# Nanobody variants against a Cytophagales antibiotic biosynthesis monooxygenase

Target sequence: MSLLLIANITAKPGCGPDLKPALLELVEAVRTEPACLLYELYESTESPDRFIMHERWPDQAGLDAHNQMPHMAAFQQKAGSLLDDVTLTKVEQ

Starting nanobody (VHH) sequence: QVQLVESGGGMVQPGGSLRLSCAASGFTFGGHFMHWVRRAPGKGPEWVSTIDLDGGETYYADSVKGRFTISRDNAKNTLYLQMNSLKPEDTALYYCAKQIGLFSFNVGDLKYWGQGTQVTVSS

The two are predicted to dock like this:
Amino acid sequence: MSLLLIANITAKPGCGPDLKPALLELVEAVRTEPACLLYELYESTESPDRFIMHERWPDQAGLDAHNQMPHMAAFQQKAGSLLDDVTLTKVEQ
Amino acid sequence: QVQLVESGGGMVQPGGSLRLSCAASGFTFGGHFMHWVRRAPGKGPEWVSTIDLDGGETYYADSVKGRFTISRDNAKNTLYLQMNSLKPEDTALYYCAKQIGLFSFNVGDLKYWGQGTQVTVSS
Repeated sequence: MSLLLIANITAKPGCGPDLKPALLELVEAVRTEPACLLYELYESTESPDRFIMHERWPDQAGLDAHNQMPHMAAFQQKAGSLLDDVTLTKVEQ
Repeated sequence: QVQLVESGGGMVQPGGSLRLSCAASGFTFGGHFMHWVRRAPGKGPEWVSTIDLDGGETYYADSVKGRFTISRDNAKNTLYLQMNSLKPEDTALYYCAKQIGLFSFNVGDLKYWGQGTQVTVSS
């Protein structure tokens, strides 16, 4: 049973344009993970500061491995100050 | 605005138990990993435990594994830490914390902290 994960990503006001390139770099890195079934970035047509990351993982072990990858920590170190919040929704499919 | 309010601390003898609570408001509680962090006298912050969105996965520092249990009640927007077999080295100010951004065990990525609740383990 796979896991659907939706990350609702809000940049600090006006920081979306700076955050987007960092998120795109993260997408490239995450897609190299053996467990990654889907990792796609969406941006809001109504705000340059809002994004969704649409993810799919085969099971909890795959998601746990993803959360521990060095590129996840590197993203947080480089771009974390641009974020206002990230809210996650996890659904088993 | 994000608010985190810790409670349940106190003084206990070695081997005793305490249950800490953290009341959360100002954000979608069930959409965030939540953390416990402690600060012993004269020391920097130490990560203690992390829980995922629904409590399906829990993580513990080696120093507390087997003795502490993190849990959450998303209907009540409350985070808990059950502390058993307490030792004098567990004496600290305990904080619940919310991360902004992606999952991380790094204390420096925890942006919102409560005021803390004091746990003192002493004969």

The target is an antibiotic biosynthesis monooxygenase from Cytophagales, possibly a single domain of it. The site combines a strand, running from Asp84 to Lys90, with a helical surface that includes Gln60, Asp64, Asn67, Phe75 and Gln76. In the starting design, the binder's CDR1 loop lies along the strand, CDR2 reaches from the Lys90 end toward Asp64, and CDR3 spans the helical surface and the strand's other end. Salt bridges join binder Asp52 to target Lys90 and binder Lys98 to target Asp85.

All structures here are modeled, so every effect on binding is a prediction rather than a measurement. Residues are numbered sequentially along each chain, without an antibody numbering scheme. Every mutation is in the binder, and each variant is made from and compared with the running best, initially the starting design.

1. H32Y replaces a CDR1 histidine that hydrogen bonds to target Asp85 and the Val86 backbone while resting against Thr87. Predicted binding is much weaker, and the histidine stays. The variant cannot be placed reliably on the target, so its contacts are unknown. One possibility is that tyrosine is too large for the space beside the strand.

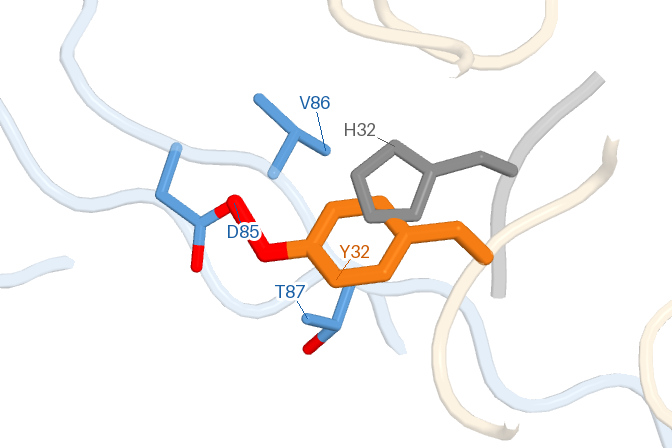
H32Y is shown with the old side chain in gray, the new one in orange, and target Asp85, Val86 and Thr87 in blue. These views use one predicted model apiece and draw its polar contacts as dashes; the text counts only contacts that most of the models share.

2. G31L adds a side chain to a CDR1 glycine whose backbone hydrogen bonds to that of target Leu88. The mutation is predicted to be harmless but offers no advantage, and it is not kept. Leu31 preserves the backbone bond and meets target Thr87, which binder Thr28 and His32 no longer contact. The leucine seems to exchange existing packing for its own.

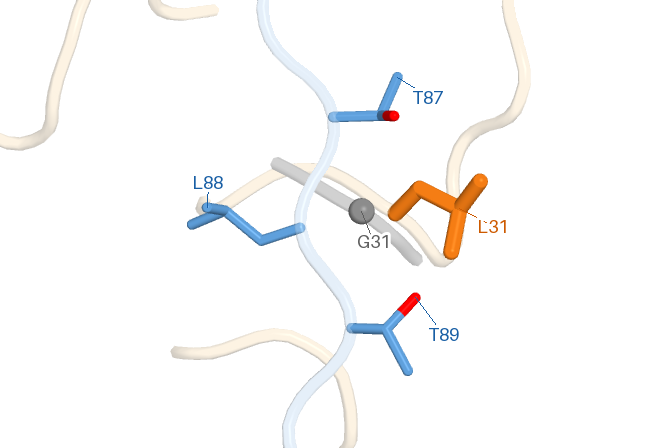
G31L is shown beside target Thr87, Leu88 and Thr89.

3. I100V shortens a CDR3 isoleucine that lies against target Leu83 and Asp84 and hydrogen bonds through its backbone to Gln76. Predicted binding is about the same, so the starting design remains the running best. Val100 retains the Gln76 bond and the Leu83 contact, suggesting that the lost packing against Asp84 contributes little.

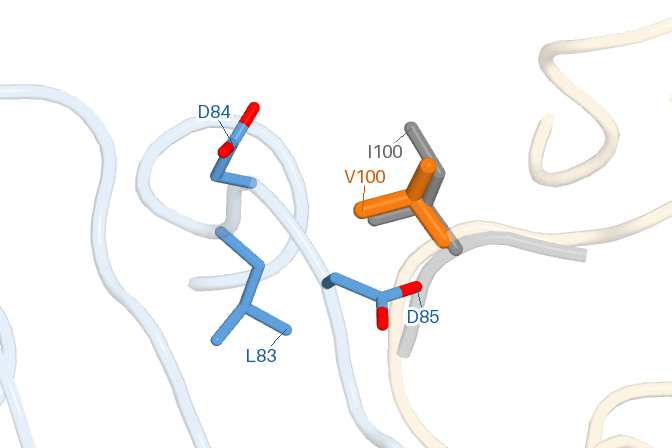
I100V appears with target Leu83, Asp84 and Asp85.

4. D109N removes the charge from a CDR3 aspartate that rests against target Gln76. Predicted binding hardly changes, and the variant is set aside. Asn109 makes the same contact, which apparently does not depend on a negative charge.

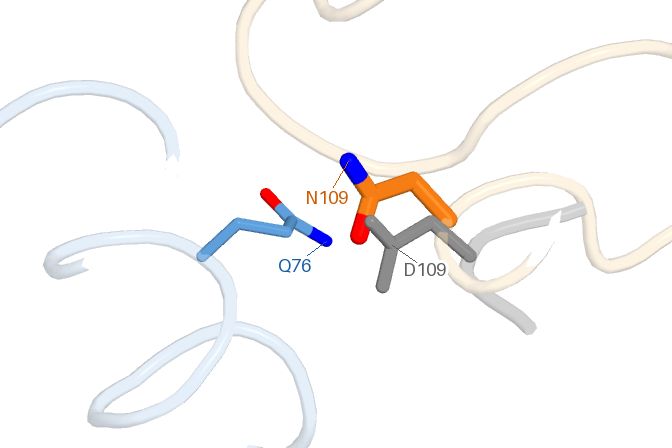
D109N is shown next to target Gln76.

5. L102F puts an aromatic ring in place of a CDR3 leucine that contacts target Phe75 and makes a backbone hydrogen bond to Gln76. The mutation is predicted to be helpful, and this variant becomes the running best. Phe102 gives up the hydrogen bond but reaches target Ile9, Met72 and Val86 as well as Phe75. The larger ring probably fills the hydrophobic pocket between helix and strands more completely. Elsewhere, binder Glu57 gains contact with target Asp64, and binder Phe105 with target Gln68.

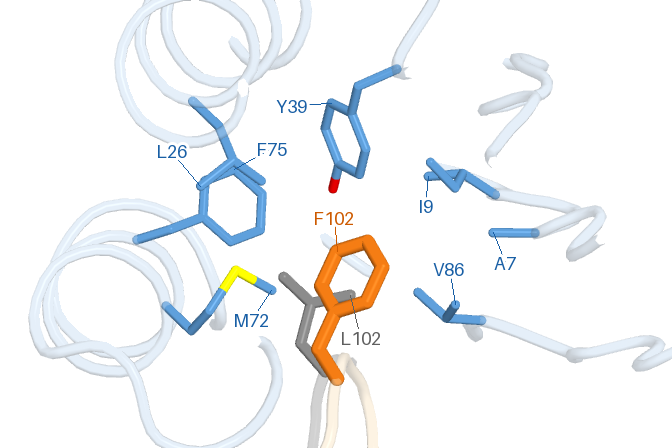
L102F is shown among target residues including Ile9, Met72, Phe75 and Val86.

6. G101D introduces a carboxylate at a CDR3 glycine that only grazes target Gln76, Leu83 and Val86. This mutation is predicted to be very harmful and is not carried forward. No dependable bound arrangement emerges. The glycine's surroundings suggest that a side chain would be crowded here, and that a charge would be poorly accommodated beside nonpolar residues.

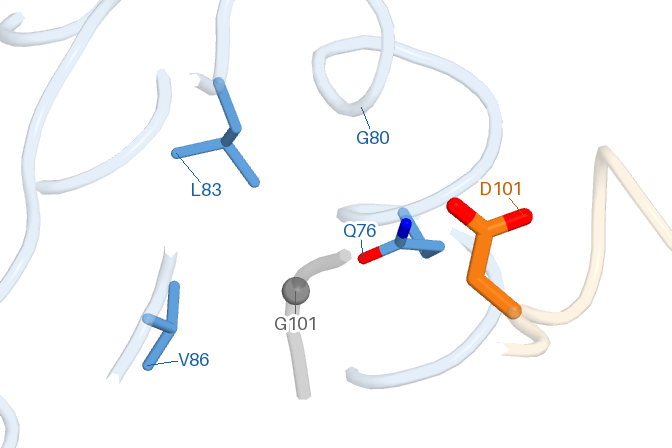
The G101D variant is laid onto the earlier design's pose, with target Gln76, Gly80, Leu83 and Val86.

7. F102N substitutes a small amide for the ring lodged among target Ile9, Met72, Phe75 and Val86. Predicted binding is weaker, so Phe102 stays. The binder shifts, with Asn102 hydrogen bonding to target Asn67 and touching Leu88. Binder Phe103 leaves target Asn67 for Met72 and Phe75, but this rearrangement apparently cannot make up for the lost hydrophobic packing.

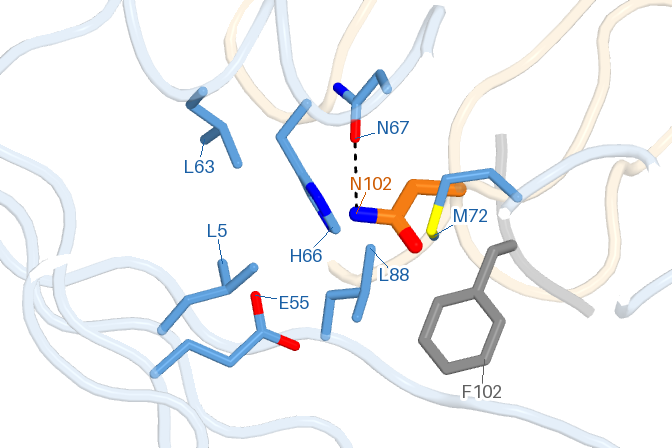
F102N appears with target residues including Asn67, Met72 and Leu88.

8. H32N places a smaller polar residue at the CDR1 histidine that engages target Asp85, Val86 and Thr87. The change is predicted to be harmless, leaving the running best as it is. Asn32 only skims Val86 and Thr87, while binder Ile100 gains contact with target Asp84 and binder Phe102 gains a backbone bond to target Gln76. The histidine's hydrogen bonds thus seem dispensable, which points to bulk as the likelier difficulty with tyrosine.

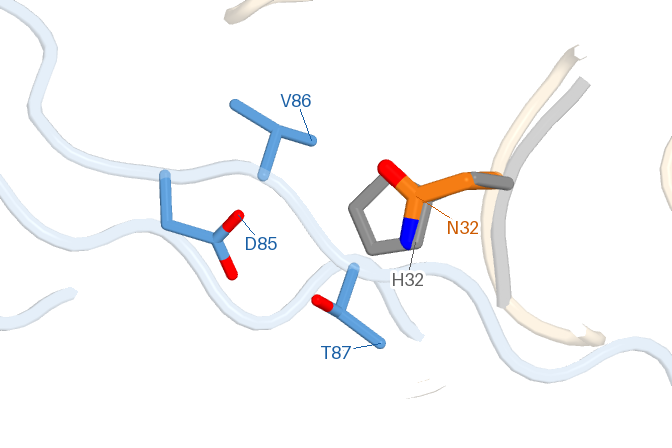
H32N is shown beside target Asp85, Val86 and Thr87.

9. E57T replaces a CDR2 glutamate that lies against target Gln60 and Asp64, its carboxylate close to that of Asp64. Predicted binding is stronger, and Thr57 joins Phe102 in the running best. The threonine hydrogen bonds to both target residues and stays packed against Asp64, while the backbone of binder Phe102 bonds to target Gln76. The likely benefit is the exchange of charge repulsion for a neutral hydroxyl that can pair with the acid.

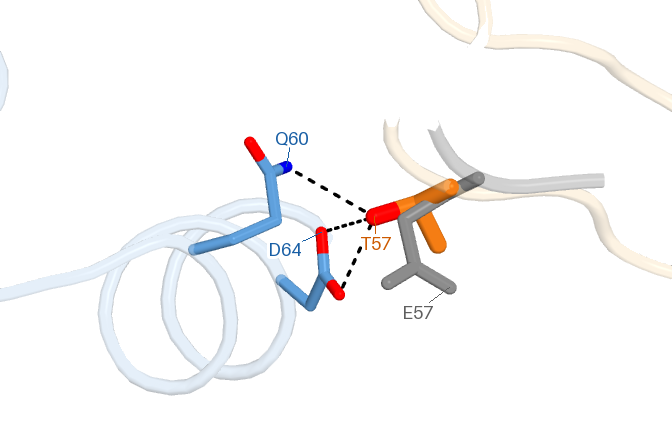
E57T is shown with target Gln60 and Asp64.

10. F105Y adds a hydroxyl to a CDR3 phenylalanine that now has only marginal contact with target Gln68. Predicted binding is essentially unchanged, and the mutation is not retained. Tyr105 is just as peripheral, so its hydroxyl presumably finds nothing useful to engage.

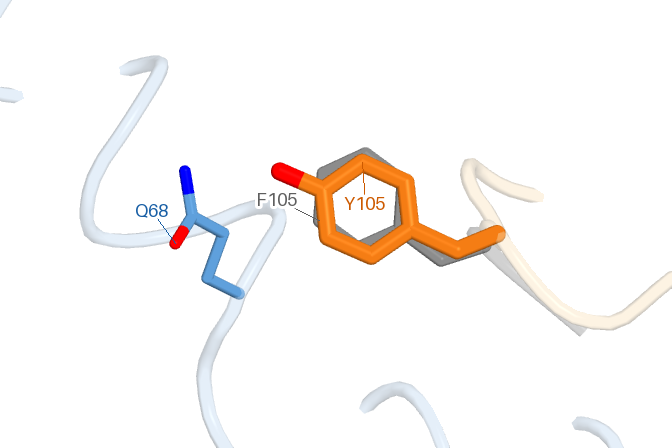
F105Y appears near target Gln68.

11. G101N puts a neutral amide at the glycine lying lightly against target Gln76, Leu83 and Val86. Predicted binding is far weaker, and glycine is kept. Asn101 hydrogen bonds to Gln76 and contacts Leu83, and binder Ile100 gains a backbone bond to target Val86. However, binder Phe33 loses its packing with target Leu88, binder Asp52 its bond to target Gln60, and binder Thr57 its packing with target Asp64. Since both aspartate and asparagine fare badly, the position probably needs glycine's small size or backbone freedom.

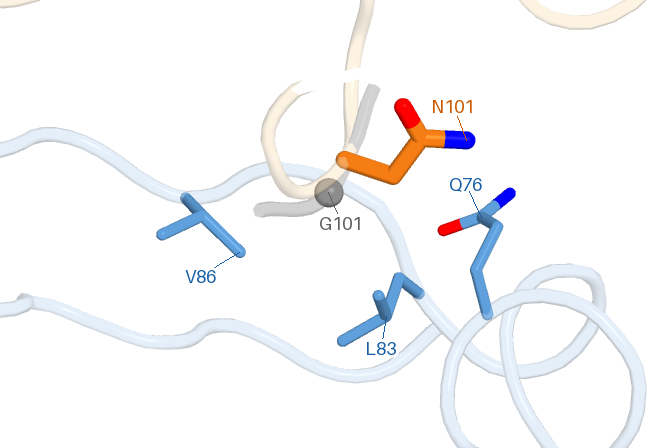
G101N is shown among target Gln76, Leu83 and Val86.

12. I100M puts a longer, unbranched chain in place of the isoleucine that contacts target Leu83 and Asp84 and bonds through its backbone to Gln76. The mutation is predicted to be harmful and is dropped. Met100 keeps the Asp84 contact but loses Leu83, and its backbone bonds to that of target Val86 instead of to Gln76. Given that valine is tolerated, a beta-branched side chain may help hold this part of CDR3 in position.

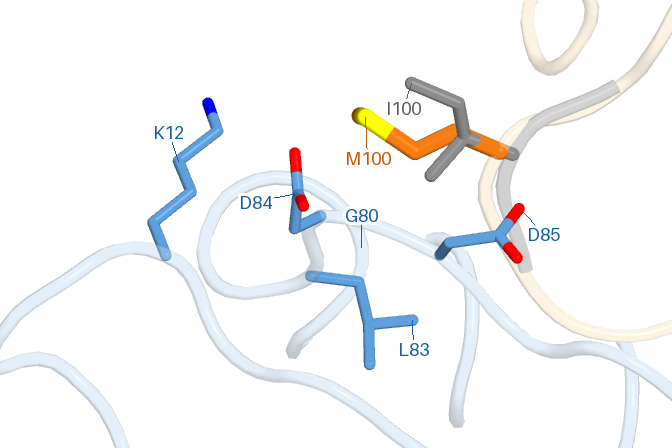
I100M appears with target residues including Leu83, Asp84 and Asp85.

13. G31D places an acid at the CDR1 glycine that pairs with the backbone of target Leu88. Predicted binding becomes much weaker, and the running best stands. Asp31 keeps the backbone bond and contacts target Thr87, but binder Thr28 loses that neighbor, and hydrogen bonds disappear between binder His32 and target Val86 and between binder Asp52 and target Gln60. Leucine is tolerated here, so size alone is an unlikely cause. The cost may come from bringing a carboxylate against the strand without a countercharge.

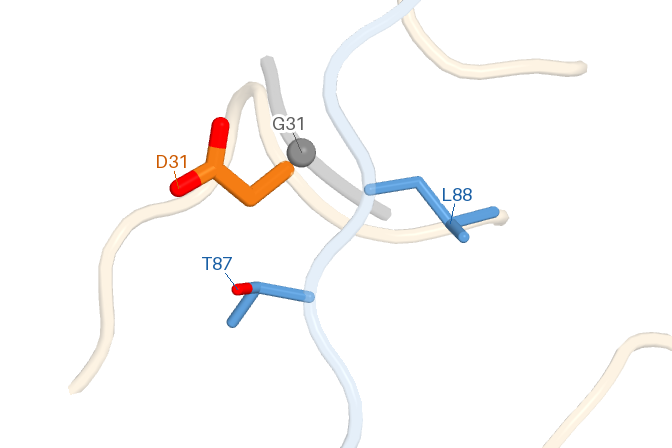
G31D is shown beside target Thr87 and Leu88.

14. L53T and F105R together replace a CDR2 leucine that rests on target Leu88 and the CDR3 phenylalanine at the fringe of target Gln68. The pair is predicted to be helpful, and both mutations enter the running best. Thr53 still contacts Leu88, and Arg105 only brushes Gln68. Binder Asp54 gains contact with target Lys90, while binder Asp109 loses contact with target Gln76. These small changes do not clearly explain the gain, and neither mutation can be credited alone.

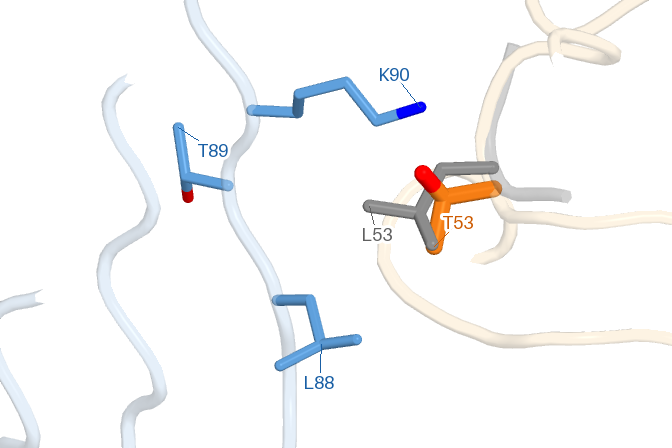
L53T is shown with target Leu88, Thr89 and Lys90.

15. R105P exchanges that arginine, with its glancing contact to target Gln68, for proline. Weaker binding is predicted, so Arg105 remains. Pro105 makes no consistent contact with the target, although binder His32 gains packing against target Asp85. Because phenylalanine, tyrosine and arginine also contribute little direct contact here, proline's restricted backbone may be unsettling the shape of CDR3.

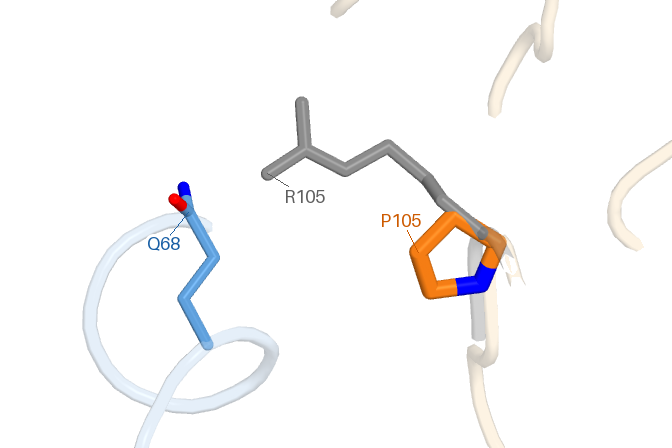
R105P is shown with target Gln68.

16. G56S adds a small hydroxyl side chain to a CDR2 glycine that scarcely reaches target Gln60. Predicted binding is stronger, making this variant the running best. Ser56 settles against Gln60 and hydrogen bonds to target Lys90. These contacts apparently outweigh the loss of packing between binder Asp54 and target Lys90 and of the bond from binder Thr57 to target Gln60.

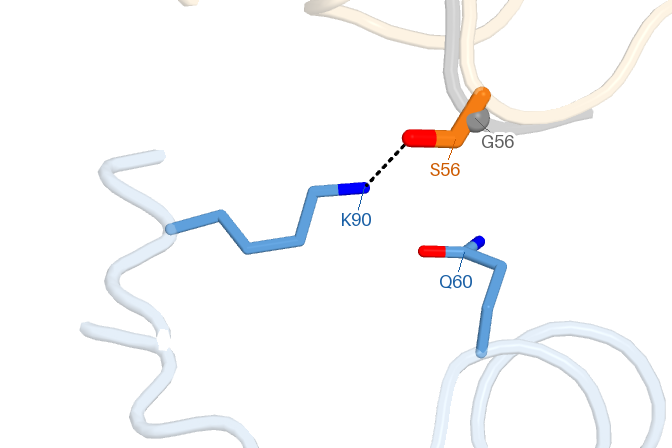
G56S appears with target Gln60 and Lys90.

17. F102K and F103Y alter adjacent CDR3 rings, the first seated among target Ile9, Met72, Phe75 and Val86, the second lying against target Asn67 and Gln68. Together they are predicted to be very harmful, and neither is kept. The binder adopts a different pose, in which Lys102 forms a salt bridge with target Asp85, while Tyr103 hydrogen bonds to target Asn67 and contacts Leu88. A charged residue's poor fit to the hydrophobic pocket is a plausible cause, consistent with F102N, but the effects of the two mutations cannot be separated.

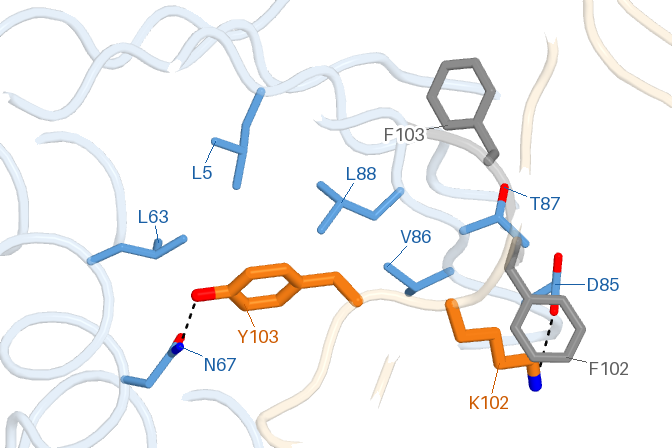
F102K and F103Y are shown with the old binder laid onto the new pose, near target residues including Asn67, Asp85 and Leu88.

The best design overall is variant 16, which carries L53T, G56S, E57T, L102F and F105R. Its predicted binding is much stronger than that of the starting design, and its interface is modeled with confidence.

Final sequence: QVQLVESGGGMVQPGGSLRLSCAASGFTFGGHFMHWVRRAPGKGPEWVSTIDTDGSTTYYADSVKGRFTISRDNAKNTLYLQMNSLKPEDTALYYCAKQIGFFSRNVGDLKYWGQGTQVTVSS

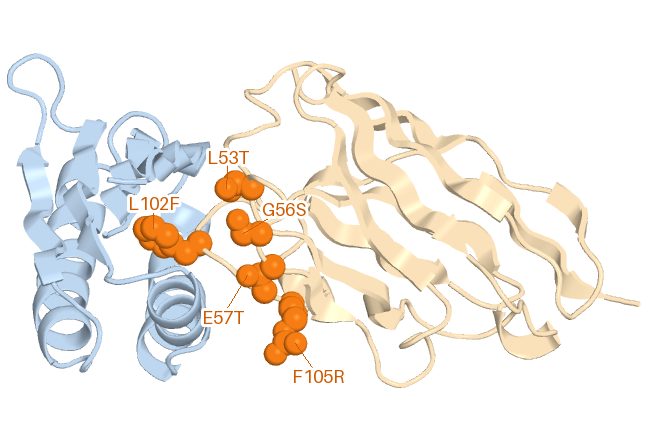
The whole final complex is shown with the target in pale blue, the binder in pale orange, and side chains that differ from the start as orange spheres.

Against this target, the predictions favor a hydrophobic anchor in CDR3, with phenylalanine at binder position 102 filling the pocket formed by target Ile9, Met72, Phe75 and Val86. Beside it they favor glycine at 101 and a beta-branched isoleucine or valine at 100. In CDR2 they favor small, neutral hydroxyl residues, with binder Ser56 facing target Gln60 and Lys90, and binder Thr57 facing target Asp64.

Along the strand, the favored model keeps the backbone bond from binder position 31 to target Leu88, a residue also contacted by binder Phe33 and Thr53. Salt bridges link binder Asp52 and Asp54 to target Lys90, and binder Lys98 to target Asp85, although no variant tests them directly. Thr53 and Arg105 are supported only as a pair.

In the binder, the predictions disfavor an acid at 31 or 57, tyrosine at 32, methionine at 100, added bulk at 101, a polar residue at 102 and proline at 105. They favor new hydrogen bonds when the hydrophobic anchor and the fit along the strand are preserved.